Interviewer: What is the target, and where does the binder sit?

Designer: It is a DRTGG domain protein from bacterial candidate phyla. A nanobody covers a largely helical patch of hydrophobic residues bordered by charged ones. All structures and binding effects here are computed, not measured.

Interviewer: The target sequence is: MNKFTVETVKNLIPCKECYVVEPERCVSSICASDLMSEVLIIAQKDGIIVTNLLNIQTIRTAEMVEASAIVFVRGKKPTKEMVELAKKSGISIYVTDKGMFETCGMLYEKGLSMLI

The starting nanobody, numbered sequentially like the target, is: QVQLQESGGGLVQAGGSLRLSCAASGSTSSIYAMGWYRQAPGKEREQVAGIRINGRTKYADSVKGRFTISRDNDTVYLQMNSLKPEDTAVYYCAAWAPSPEYPGGLDEYWGQGTQVTVSS

Here is the predicted structure of the unmutated complex.
Amino acid sequence: MNKFTVETVKNLIPCKECYVVEPERCVSSICASDLMSEVLIIAQKDGIIVTNLLNIQTIRTAEMVEASAIVFVRGKKPTKEMVELAKKSGISIYVTDKGMFETCGMLYEKGLSMLI
Amino acid sequence: QVQLQESGGGLVQAGGSLRLSCAASGSTSSIYAMGWYRQAPGKEREQVAGIRINGRTKYADSVKGRFTISRDNDTVYLQMNSLKPEDTAVYYCAAWAPSPEYPGGLDEYWGQGTQVTVSS
Repeated sequence: MNKFTVETVKNLIPCKECYVVEPERCVSSICASDLMSEVLIIAQKDGIIVTNLLNIQTIRTAEMVEASAIVFVRGKKPTKEMVELAKKSGISIYVTDKGMFETCGMLYEKGLSMLI
Repeated sequence: QVQLQESGGGLVQAGGSLRLSCAASGSTSSIYAMGWYRQAPGKEREQVAGIRINGRTKYADSVKGRFTISRDNDTVYLQMNSLKPEDTAVYYCAAWAPSPEYPGGLDEYWGQGTQVTVSS
């Protein structure tokens, strides 16, 4: 089983780093959803949240589930306020131009999956 | 709409215990997470503990091993043991529920707060 960290996410998908913190923090699973209520049900600690939902409550949801990182798809960039909250919460933010399906496919091929 | 009411705060000596309660009312069947935050004078509000609808919990490092969050239906509790003067703060209950205005998003609800004071 490969070990992934926040620092290695840039090698898993074509993305830009909006903010990187705790580069050694583990990344062990993904939770891809545009419904933050679903994220609160299924997301695992130290996972990546992959989402189209670009708002401040996505960052708070990530904090609640103890996510290591968020990947925003379709090239949308977080606001300054969102980045500041992620910084305080120890959560890294990446942005990819790819859509949800392609992003999840690339992460899955690299050995990440939703393990319940 | 969700309304939150905290109770159980007060004055306690260092080393003592308190149990905070937060009763939720209104549209509570849609609450997917609840938690406790605290704010000391002159400091930013910080998360103390959270509990998700699936029962998973999280704690700030400063309270691990001393505080326990639990939920029974629409009431969330924070059992606080081995209290220290630095735990002195107003404690706020929070809840997250789906937003009818922002599809996929969550609305955030807060209680009015309850004072916890730990004397040395």

What happens with binder replacements Y32V and K58F?

Designer: Y32 lies against target S37, L40 and I41; K58 hydrogen-bonds to target E63's backbone and touches M64 and E66. The pair is predicted to weaken binding. V32 loses I41, and F58 keeps only E66. Either loss could contribute.

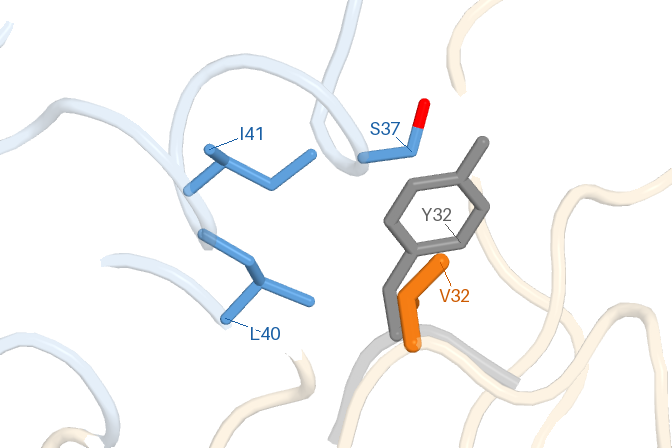
Y32V beside target S37, L40 and I41, with the old side chain gray, the new orange and the target blue. The close-ups each come from a single predicted structure, whose polar contacts are dashed; the discussion ignores those that don't recur across predictions.

Interviewer: What about Y32N with L106K?

Designer: Y32 covers that same patch, and L106 rests on target M36 and S37. The calculation strongly disfavors this variant. No reliable pose emerges; polar side chains may suit these largely hydrophobic surfaces poorly.

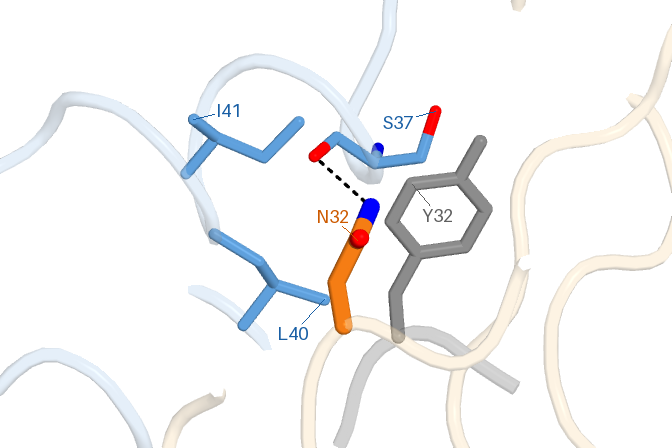
Y32N beside target S37, L40 and I41.

Interviewer: And Y32V, G104A and D107E?

Designer: Alongside Y32's contacts, G104 shares a backbone hydrogen bond with target M36; D107 has no stable partner. The set is predicted to be deleterious. That bond and position 32's contacts survive, and A104 reaches target L53, but binder A33 and R52 lose some packing. No clear cause stands out.

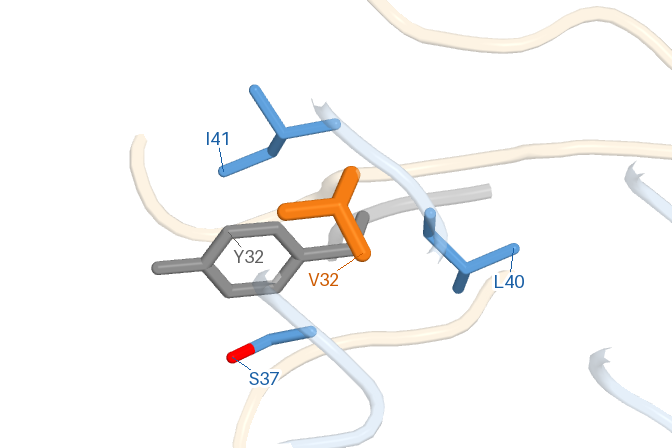
Y32V near target S37, L40 and I41.

Interviewer: How do R56K and W96L fare?

Designer: R56 hydrogen-bonds to target A43's backbone, and W96 lies on target M64. The pair is predicted to strengthen binding and becomes the working design. K56 loses the bond and L96 meets target L40, while binder Y37 and Q47 gain contacts with target E63. Removing the bulky ring may let the framework settle closer.

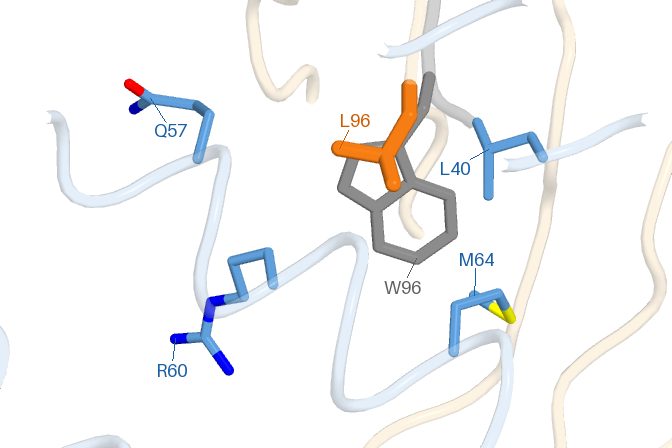
W96L among target L40, Q57, R60 and M64.

Interviewer: What of Y32A, Y102I and E108D?

Designer: Y32 still covers its patch, Y102 has no stable partner, and E108 forms a salt bridge with target R60. The calculation favors the set, so all three carry forward. A32 and I102 only graze the target, but D108 keeps the bridge and adds a hydrogen bond to target Q57. The shorter acid may fit better, though its effect is not isolated.

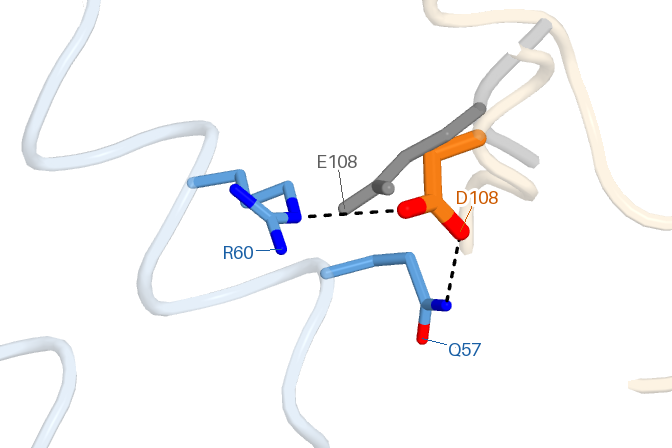
E108D beside target Q57 and R60.

Interviewer: And K56R with L96W?

Designer: K56 now has no stable partner, and L96 brushes target L40, R60 and T61. Restoring the original residues is predicted to weaken binding. Their old contacts return, but binder D108 loses its salt bridge. Tryptophan's bulk may disturb the arrangement around target R60.

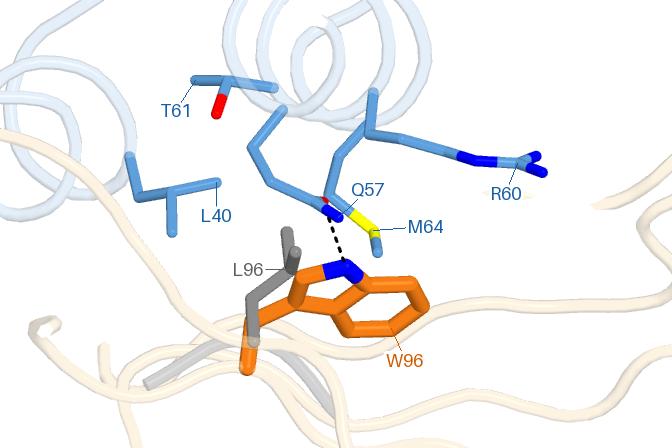
L96W among target L40, Q57, R60, T61 and M64.

Interviewer: What does L106P do?

Designer: L106 rests against target M36. This replacement is predicted to be strongly deleterious. The complex cannot be modelled with confidence; proline may both remove hydrophobic packing and distort the CDR3 loop.

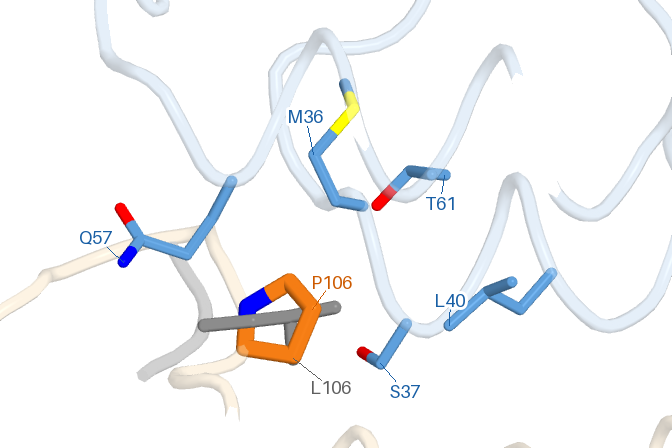
L106P near target M36, S37 and Q57.

Interviewer: How about G50D and D108N?

Designer: G50 grazes target M64, while D108 engages target Q57 and R60. Binding is predicted to weaken greatly. D50 presses a charge against hydrophobic M64, and neutral N108 keeps the Q57 hydrogen bond but loses the salt bridge. Both are plausible costs.

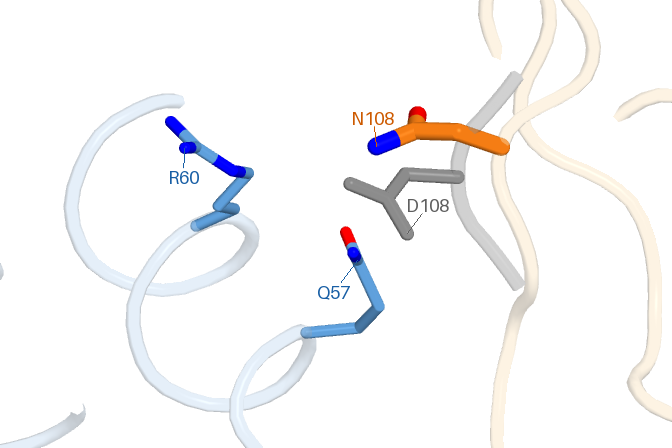
D108N beside target Q57 and R60.

Interviewer: And P98I?

Designer: P98 makes no lasting target contact. The replacement is predicted to be beneficial and joins the working design. I98 only brushes target S37, while binder K58 regains packing against target M64. The benefit may be indirect, through relaxing proline's constraint on the loop.

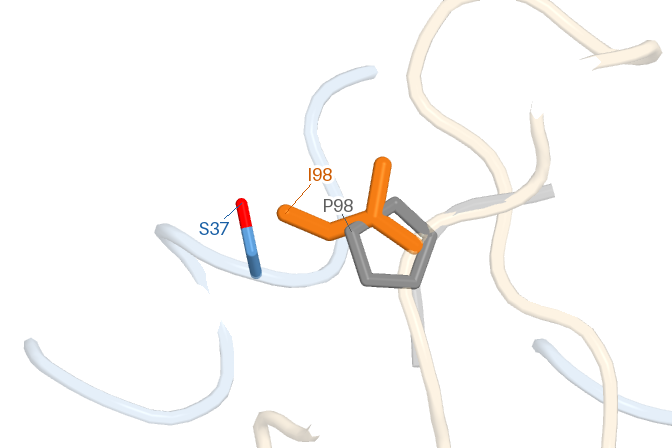
P98I beside target S37.

Interviewer: What happens with I53V?

Designer: I53 sits against target I41. The change is predicted to be neutral, and I53 stays. The shorter valine hardly reaches I41, suggesting that this contact tolerates some loosening.

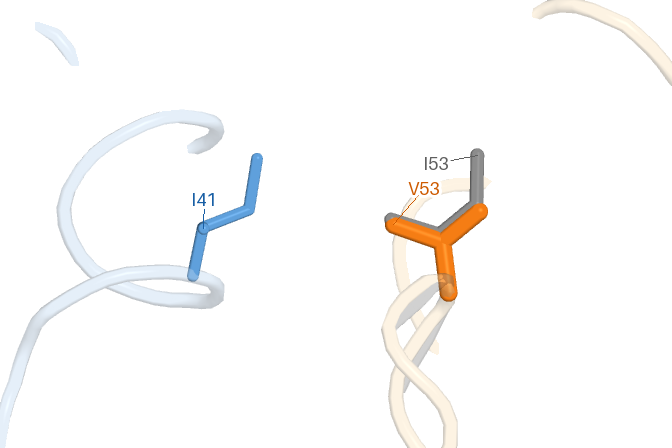
I53V beside target I41.

Interviewer: What about A32S with D108P?

Designer: A32 grazes target S37 and L40; D108 bonds to target Q57 and pairs with R60. The calculation disfavors this variant. S32 meets S37, and P108 merely leans on Q57. Losing the acid's hydrogen bond and salt bridge is a likely contributor.

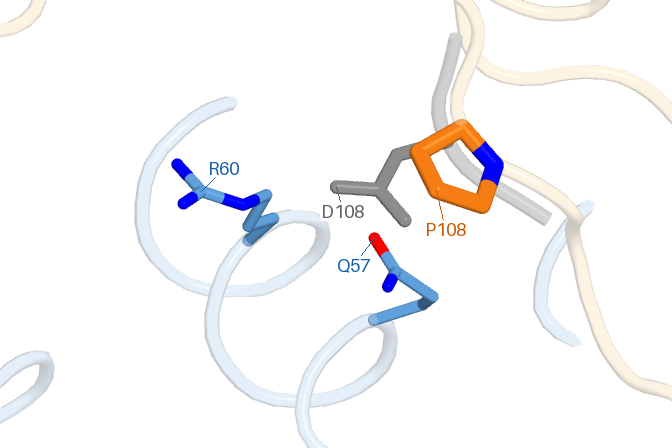
D108P beside target Q57 and R60.

Interviewer: And A32P, I51A and R52H?

Designer: A32 and I51 touch the target lightly, whereas R52 hydrogen-bonds to target L40's backbone and lies across L40, M64 and V65. The set is predicted to weaken binding greatly. H52 touches only target L40 and I41, without that bond, and binder I53 and N54 lose their contacts with I41. Histidine probably lacks arginine's reach, although the other replacements may contribute.

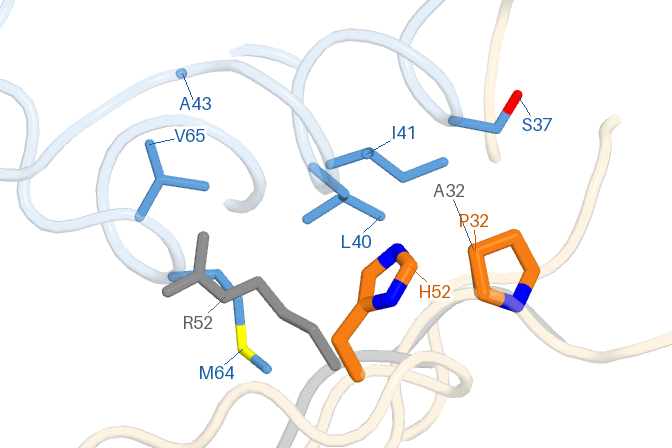
R52H and A32P among target S37, L40, I41, M64 and V65.

Interviewer: How does L106G fare?

Designer: L106 again starts against target M36. The variant is strongly disfavored by the calculation. G106 just brushes target Q57. Binder I98 and G105 gain contacts, but A33, I53 and N54 lose theirs with target L40 or I41. Together with the lysine and proline variants, this suggests that leucine anchors the pose.

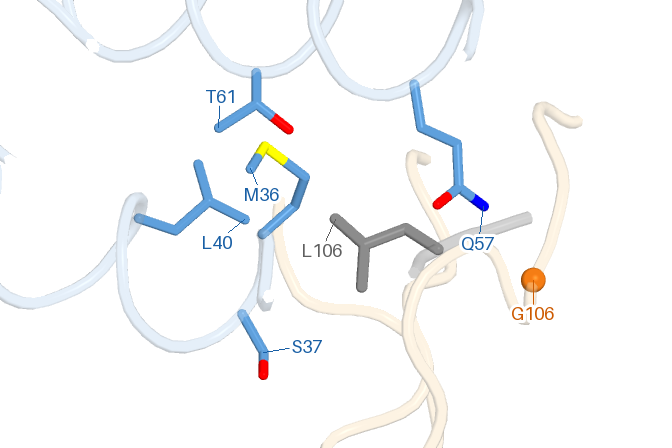
L106G near target M36, L40 and Q57.

Interviewer: What of G104R, G105R and D107E?

Designer: G104 bonds to target M36's backbone; G105 and D107 graze target L53 and Q57, respectively. The combination is predicted to be deleterious. The bond persists and the arginines add packing against target L35 and L53, so contacts do not explain the result. The loop may need glycine's flexibility.

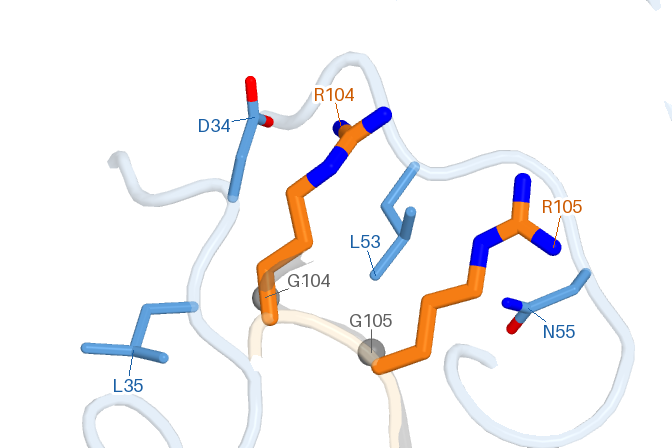
G104R and G105R near target D34, L35, L53 and N55.

Interviewer: And A32V, A33V and G104M?

Designer: A32 skims target S37 and L40, A33 nestles against target L40 and M64, and G104 makes its backbone bond. The calculation strongly disfavors the set. Both valines touch L40 and M104 adds target D34 and L35, but binder I53 and N54 lose target I41. The extra bulk may push CDR2 away.

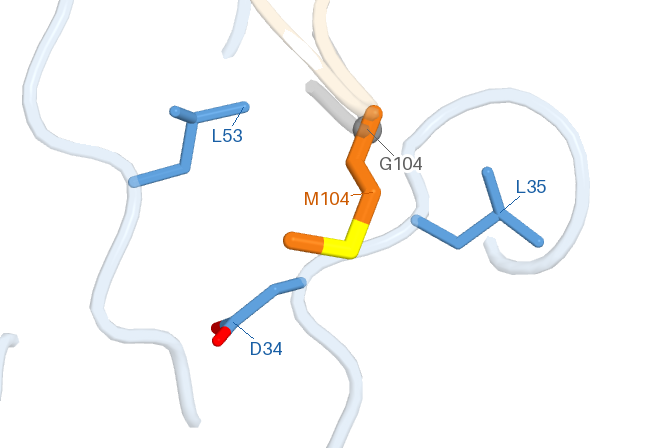
G104M near target D34, L35 and L53.

Interviewer: What about I102V with D107N?

Designer: I102 brushes target L53 and N55, and D107 brushes target Q57. The pair is predicted to be neutral, and the working design stays. The new residues make the same faint contacts, suggesting that both positions are peripheral.

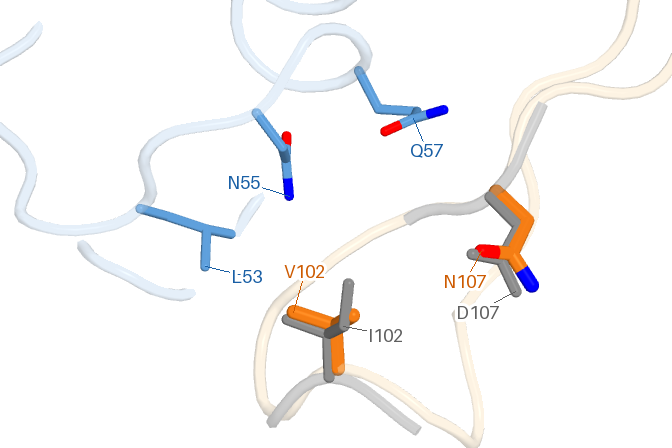
I102V and D107N near target L53, N55 and Q57.

Interviewer: Which design is best overall?

Designer: The one carrying Y32A, R56K, W96L, P98I, Y102I and E108D. Its interface is modelled confidently, and the calculation strongly favors it over the start.

Its sequence is: QVQLQESGGGLVQAGGSLRLSCAASGSTSSIAAMGWYRQAPGKEREQVAGIRINGKTKYADSVKGRFTISRDNDTVYLQMNSLKPEDTAVYYCAALAISPEIPGGLDDYWGQGTQVTVSS

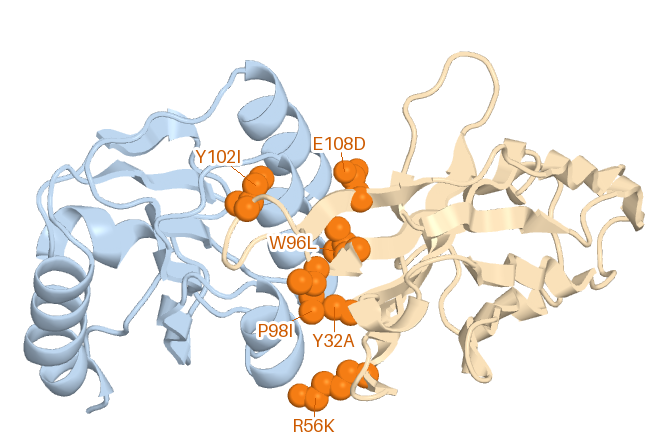
The final complex, with the target pale blue, the binder pale orange and side chains differing from the start as orange spheres.

Interviewer: What does this target want from a binder?

Designer: The predictions favor closely fitted hydrophobic contacts: binder L106 against target M36, and a small A33 against target L40 and M64. Around these they favor hydrogen bonds to the target's backbone, from binder R52 to L40, N54 to I41, K58 to E63 and G104 to M36. The long side chains of R52 and K58 also cover target M64.

At the polar edge, the favored design places a short acid, D108, against target Q57 and R60. Its framework joins in, with Y37 hydrogen-bonding to target R60 and E63, and E44 pairing with target K88. The calculation also prefers binder L96 with K56 to the original pair, and isoleucine to proline at 98.

The predictions argue most directly against giving up binder L106. With less certainty, because these replacements come in groups, they disfavor losing R52 or the charge at 108, putting an acid at 50, and enlarging 33, 104 or 105, even when the larger residues add contacts.